# Substitutions in a minibinder against a Thermosipho archease

The target is an archease domain-containing protein from Thermosipho.

Target sequence: MYREIDHTADIAFEIVNDTFLGLLEDILKIIHDTYKVENINCNIAKVQEYDIKENEDGVFDIVNDWIAAIELGYFPVKIEKDKKYKTTFCSYSKIEGETFKALTYHNLKIEKKANKLSIKVVFDI

Starting binder sequence: MSRSEKFQRLRKLGYELARVLPDEEQFPVINVVNPVIRELEKSEAPDVDERIDAFEEELRALIAAN

In silico complex, binder last:
Amino acid sequence: MYREIDHTADIAFEIVNDTFLGLLEDILKIIHDTYKVENINCNIAKVQEYDIKENEDGVFDIVNDWIAAIELGYFPVKIEKDKKYKTTFCSYSKIEGETFKALTYHNLKIEKKANKLSIKVVFDI
Amino acid sequence: MSRSEKFQRLRKLGYELARVLPDEEQFPVINVVNPVIRELEKSEAPDVDERIDAFEEELRALIAAN
Repeated sequence: MYREIDHTADIAFEIVNDTFLGLLEDILKIIHDTYKVENINCNIAKVQEYDIKENEDGVFDIVNDWIAAIELGYFPVKIEKDKKYKTTFCSYSKIEGETFKALTYHNLKIEKKANKLSIKVVFDI
Repeated sequence: MSRSEKFQRLRKLGYELARVLPDEEQFPVINVVNPVIRELEKSEAPDVDERIDAFEEELRALIAAN
């Protein structure tokens, strides 16, 4: 006899970089490598600015904004810092491959070791 | 329903709310919803499940109003 139990699948990454922006750029690369997006059109683009602190809350808010934007038809192509953090989003035609439902806050921590920043990110899939 | 599944449902409701709003309001509403979910995920308060349920009711009411 067996029974189904309630659980969620997830996937985790460990990221190391010199800067907070670098951590965000690496997370964006994970999204780019995972989502397999086709026909990105940057003639139809939006820019989102963020008023965040350079901490775990900032990572959570920006990355979950990226996931939400993709659900609304806009793919994040660039993250940059110009006084504030900014994401440029472009439209796209379709996604092949896996997608993330959310970045979870559970165990989300930035650690500083030997002048490097590290973070573990856990996505619900 | 696990707490993780409740947060996934809150995020889906956030997308549904954004979709029923004018284009210029869609990203701004997500930028309001995500920090609320973050604070609920961080919370160690004993009433967090009630607060999750209350926020779900609020999102559903906003969706229904549009």

All structures and outcomes here are computed predictions, untested by experiment.

1. What does Tyr15→Val do in the binder's first helix? Result: The variant is predicted to bind far better and becomes the parent sequence. Valine keeps tyrosine's packing against target Ala68 and Glu71 and adds Leu72. A nonpolar side chain may suit this helical patch, though the small change in contacts hardly explains so large a gain.

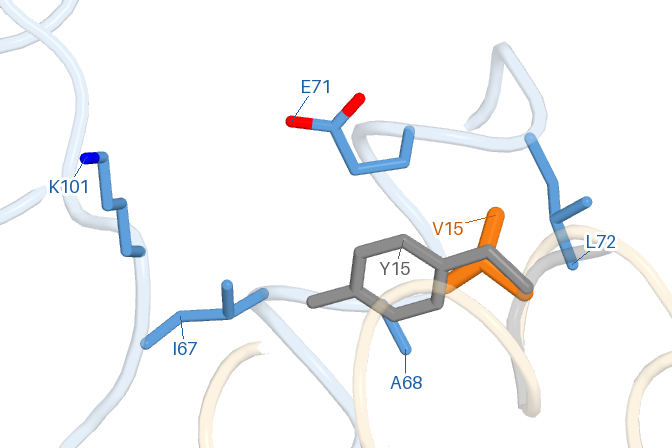
Tyr15→Val beside target Ala68, Glu71 and Leu72, with the old side chain gray, the new one orange and target residues blue. Each close-up shows one of several predicted models, with close polar atoms joined by dashes; some don't hold up in repeat predictions, and the text doesn't count them.

2. How does Phe27→Leu fare in the binder's second helix? Result: Predicted affinity is about the same, and the parent sequence stays. Leucine still meets target Lys46, Ala69 and Phe89, loses Leu72 and Tyr74, and trades packing against Gln48 for a backbone hydrogen bond. The ring's broader coverage appears dispensable.

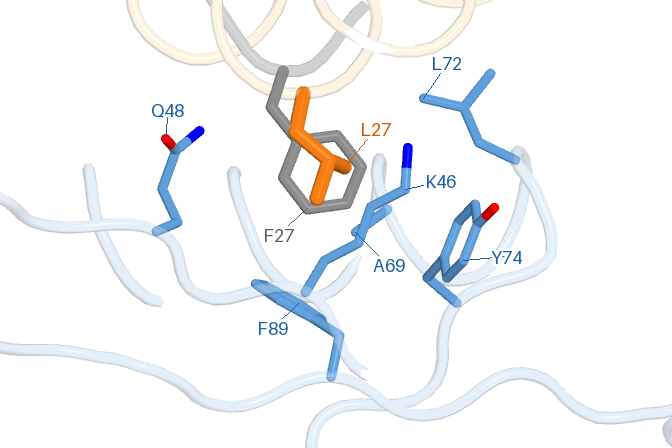
Phe27→Leu among target Lys46, Gln48, Ala69, Leu72, Tyr74 and Phe89.

3. What follows from pairing Arg11→Met in the binder's first helix with Glu41→Arg in its second? Result: The pair is predicted to destabilize the complex greatly and is dropped. Methionine keeps the contact with target Ala102 and adds Asn64. Arginine still lies against target Phe60 and Tyr105, adding Thr104 and a salt bridge to Asp124, but loses glutamate's hydrogen bond to the Tyr105 backbone. Binder Phe27, Ile30 and Asn34 also lose some packing. These losses may outweigh the gains, but neither substitution can be blamed alone.

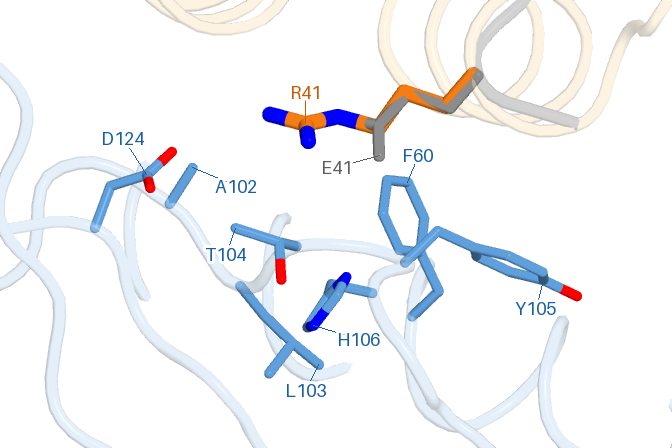
Glu41→Arg with target Phe60, Thr104, Tyr105 and Asp124.

4. What about Val29→Ala with Asn31→Ser, both in the binder's second helix? Result: The variant is predicted to bind more tightly, and both substitutions enter the parent sequence. Position 29 has no lasting target contact in either form. Asn31 only grazes the target, whereas serine hydrogen-bonds to its Gln48 and Asp65. Elsewhere, binder Gln26 and Pro35 gain packing, while Gln8 loses its hydrogen bond to target Asp124. A well-placed hydroxyl is a plausible cause, although the two substitutions are not tested separately.

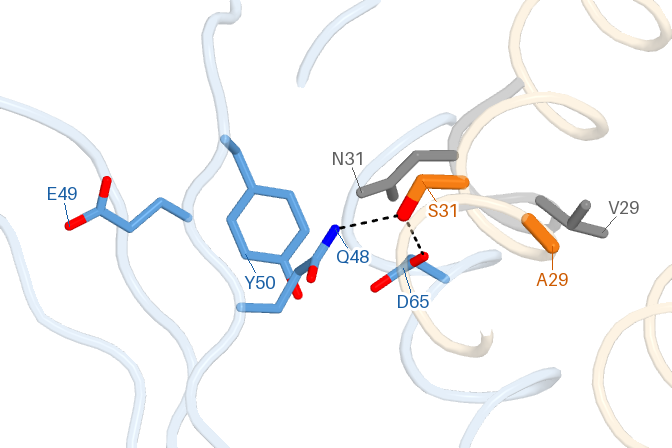
Asn31→Ser and Val29→Ala with target Gln48, Glu49, Tyr50 and Asp65.

5. What does the charge reversal Lys42→Glu do in the binder's second helix? Result: The variant ranks about level with the parent sequence and is not kept. Lysine's salt bridge to target Asp57 disappears, while packing against target Tyr105 remains. That salt bridge probably contributes little overall.

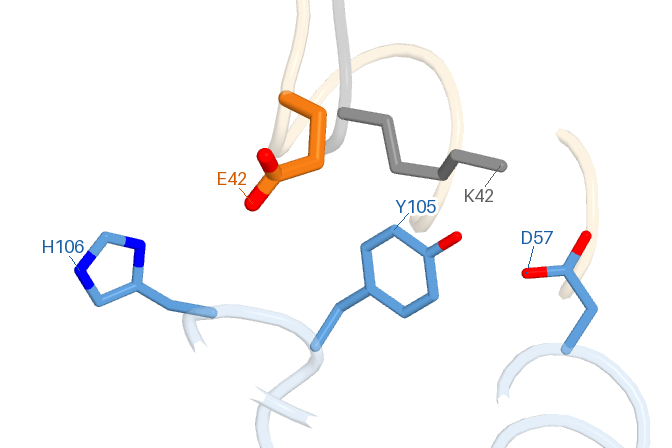
Lys42→Glu near target Asp57, Tyr105 and His106.

6. How does a polar side chain, Phe27→Gln, perform in the same helix? Result: Predicted binding is essentially unchanged, so phenylalanine stays. Of the ring's target partners, glutamine retains only Gln48 and Phe89. It hydrogen-bonds to target Asp65 as binder Ser31 stops doing so, and binder Gln8 regains its bond to target Asp124. The new polar contacts may offset the losses.

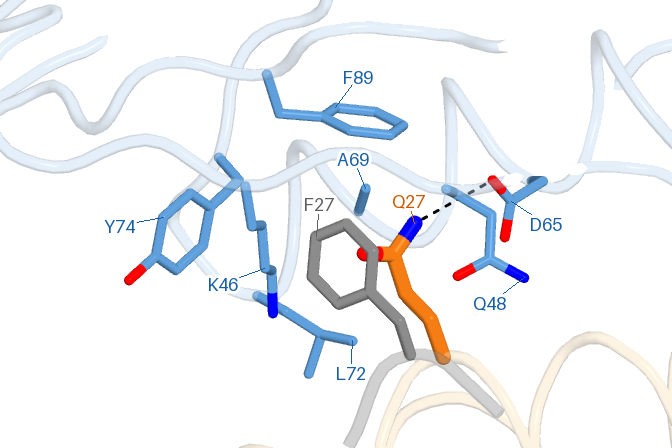
Phe27→Gln with target Gln48, Asp65, Tyr74 and Phe89.

7. What comes of shortening an acidic side chain, Glu5→Asp, in the binder's first helix? Result: Predicted affinity is similar, and the parent sequence stands. Neither residue holds a steady contact with the target and the charge is conserved, which fits the lack of effect.

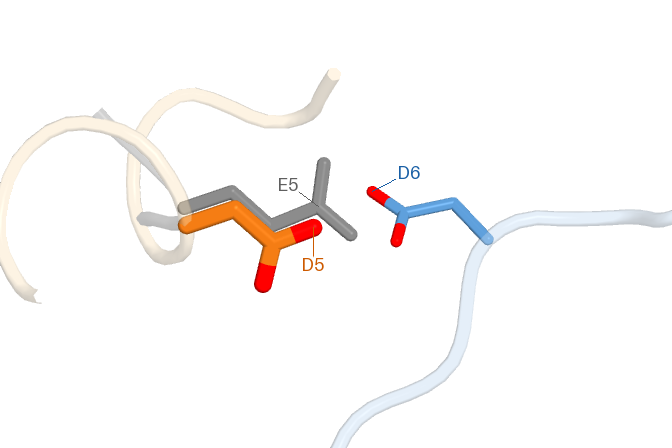
Glu5→Asp with target Asp6.

8. How does Arg11→His, also in the first helix, compare? Result: It is predicted to stabilize the complex and joins the parent sequence. Histidine keeps arginine's contact with target Ala102 and also rests against Asn64. Binder Arg19 gains a salt bridge to target Glu71, while binder Gln26 and Pro35 lose their packing. The compact ring may seat the helix better. Methionine reaches the same target residues in variant 3, but there Glu41→Arg obscures its effect.

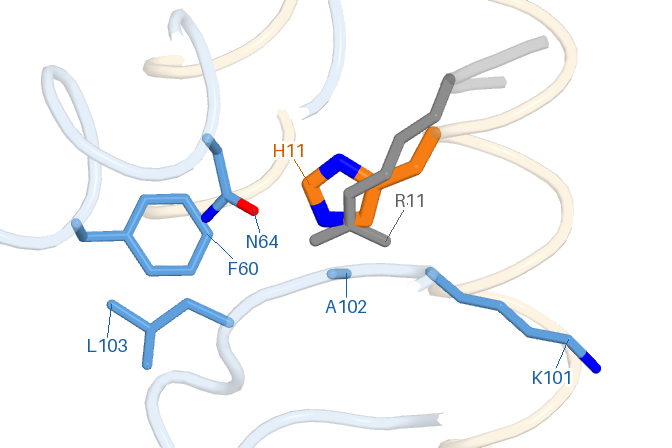
Arg11→His near target Phe60, Asn64 and Ala102.

9. What happens with Arg38→Tyr and Glu41→Asp in the binder's second helix? Result: The variant is predicted to bind far more weakly and is discarded. Tyrosine gains hydrogen bonds to target Asp65 but forfeits arginine's salt bridges to Asp57 and Asp61 and its packing against Tyr105. The shorter aspartate keeps target Phe60 but loses Tyr105, including the backbone hydrogen bond. Lost charge at 38, lost reach at 41, or both could be responsible.

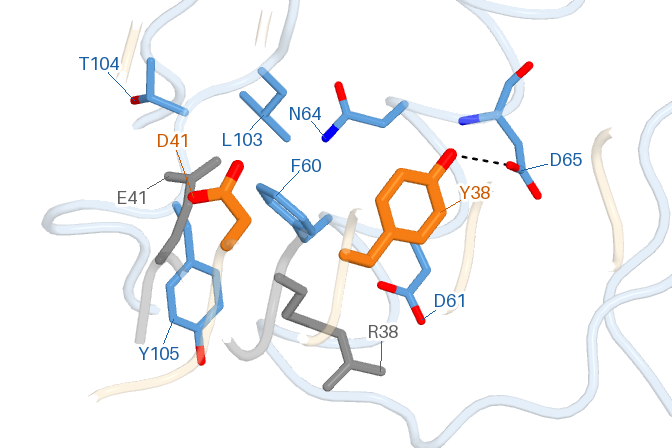
Arg38→Tyr and Glu41→Asp with target Phe60, Asp61, Asp65 and Tyr105.

10. What does Arg38→Ala do by itself? Result: Predicted affinity is far lower, so arginine is retained. Alanine still touches target Phe60 and Tyr105 but cannot pair with Asp57 or Asp61. Binder Ser31 and Asn34 also lose hydrogen bonds to target Asp65. This variant isolates position 38 and suggests that the acidic face of the target helix needs a long, positively charged partner here.

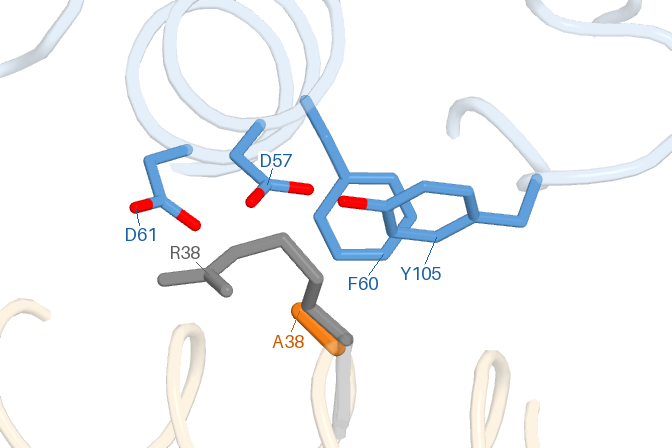
Arg38→Ala facing target Asp57, Phe60, Asp61 and Tyr105.

11. What is the effect of adding positive charge to both binder helices, through Gln8→Lys and Pro35→Arg? Result: The rank hardly moves, and neither is adopted. Lysine stays against target Asp124 but lacks glutamine's hydrogen bond. Arginine, like proline, only brushes target Asp61. Neither forms a salt bridge, so placing a charge near an acid seems insufficient.

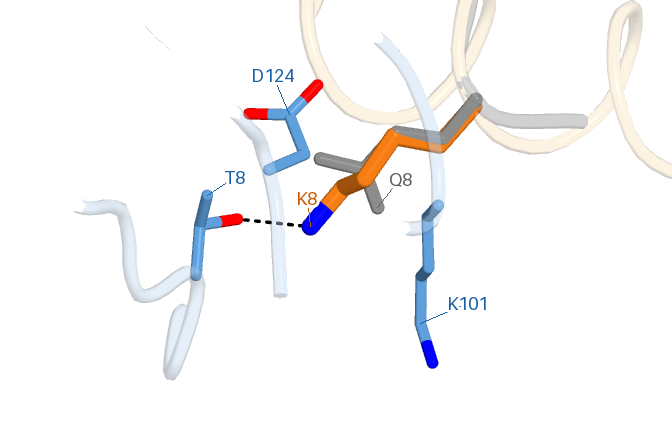
Gln8→Lys near target Thr8, Lys101 and Asp124.

12. How does Glu5→Arg fare near the start of the binder's first helix? Result: It is predicted to bind about as well as the parent sequence, which remains in place. Where glutamate just skims target Thr8, arginine forms a salt bridge with target Asp6 and a hydrogen bond to the His7 backbone. The cost of ordering a flexible side chain and displacing water may cancel these gains.

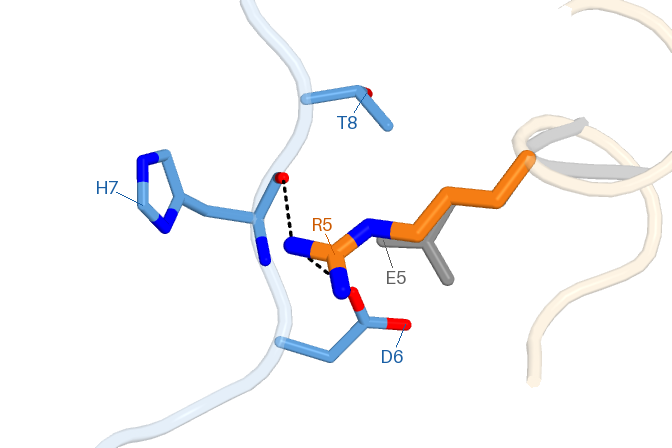
Glu5→Arg beside target Asp6, His7 and Thr8.

13. What if Gln8→Arg in the binder's first helix accompanies Phe27→Ala in its second? Result: Predicted affinity is comparable, and neither is carried forward. Arginine stays against target Asp124 but hydrogen-bonds to Thr8 instead. Alanine gives up the ring's packing, leaving only a glancing contact with target Gln48. Compensation by arginine is possible, but variants 2 and 6 also point to a tolerant position 27.

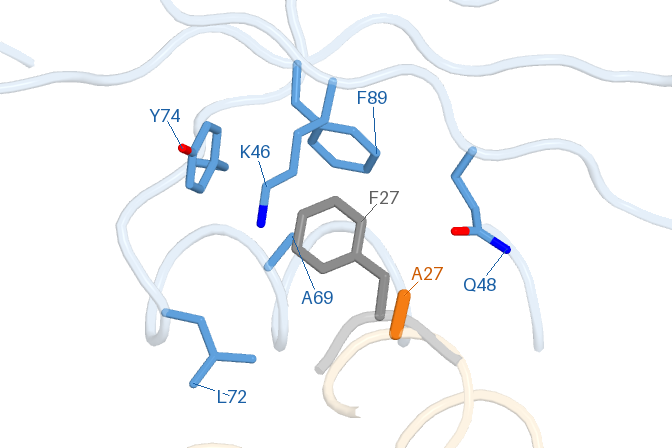
Phe27→Ala among target Gln48, Leu72, Tyr74 and Phe89.

14. What does Ser4→Arg do in the binder's first helix? Result: Predicted stability of the complex is about the same, and serine stays. Serine scarcely reaches target Asp124, whereas arginine makes salt bridges with target Asp10 and Asp124 and hydrogen bonds to the backbone of Thr8 and Ala9. These added contacts do not explain the flat outcome.

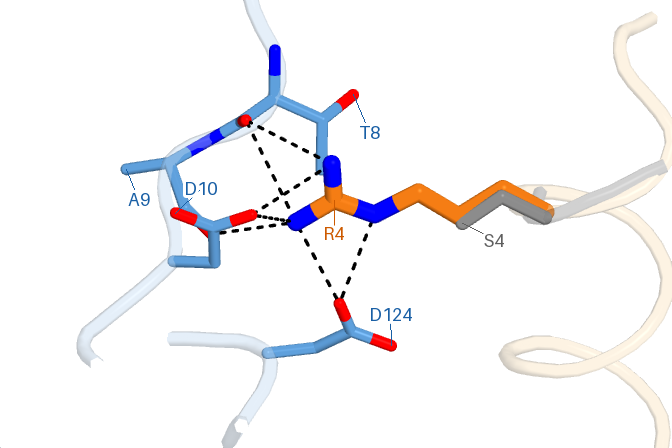
Ser4→Arg with target Thr8, Ala9, Asp10 and Asp124.

15. How do Val15→Trp in the binder's first helix and Glu39→Tyr in its second perform together? Result: The variant ranks alongside the parent sequence and is set aside. Tryptophan keeps target Ala68 and Glu71 and extends to Ile67 and Lys101. Tyrosine removes a negative charge near target Asp57 but finds no stable partner. Contacts lost by binder Ile30 and Ser31 may balance any benefit. Since tryptophan is accommodated here, bulk alone is unlikely to explain why Tyr15 ranks so far below Val15.

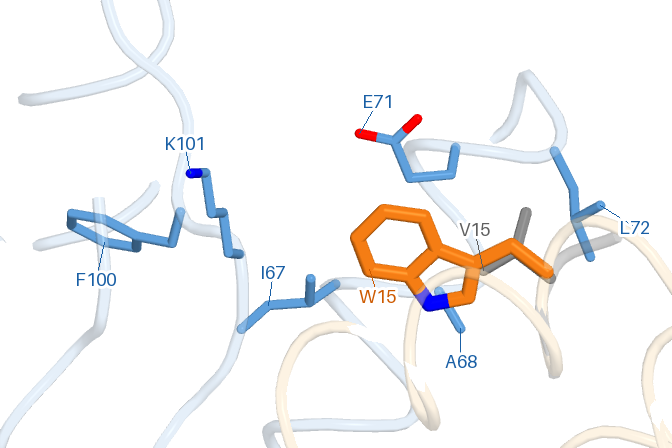
Val15→Trp near target Ile67, Ala68, Glu71 and Lys101.

16. What follows from Pro35→Ser in the binder's second helix and Asn66→Gln at its C-terminus? Result: Predicted binding is much the same, leaving the parent sequence unchanged. Serine, like proline, makes only marginal contact with target Asp61, and position 66 has no persistent target contact with either amide.

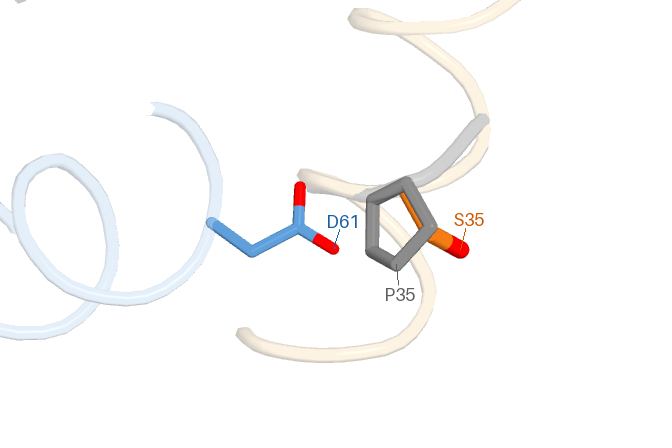
Pro35→Ser with target Asp61.

The best design overall is variant 8, which carries Arg11→His, Tyr15→Val, Val29→Ala and Asn31→Ser. It is predicted to bind far better than the starting binder, and its interface is modelled with confidence.

Final binder sequence: MSRSEKFQRLHKLGVELARVLPDEEQFPAISVVNPVIRELEKSEAPDVDERIDAFEEELRALIAAN

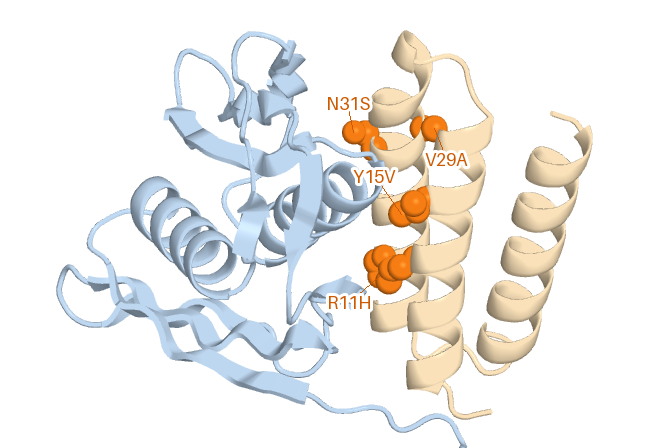
The final complex, with the target pale blue, the binder pale orange and side chains that differ from the start as orange spheres.

The predictions most clearly favor arginine at binder position 38, pairing with target Asp57 and Asp61 while lying against Phe60 and Tyr105. They also favor valine over tyrosine at 15, against target Ala68 and Glu71, and histidine over arginine at 11, against target Asn64 and Ala102. Paired substitutions give less direct support to glutamate at 41, long enough to hydrogen-bond to the target's Tyr105 backbone, and to a small hydroxyl side chain at 31, bonding to target Gln48 and Asp65.

Binder position 27 tolerates smaller or polar residues despite its extensive packing, and position 42 tolerates charge reversal. Extra salt bridges from positions 4 and 5 bring no predicted gain. The changes to avoid are removing Arg38, restoring Tyr15 and, less certainly, replacing Glu41 with a residue that loses its hydrogen bond to the target backbone.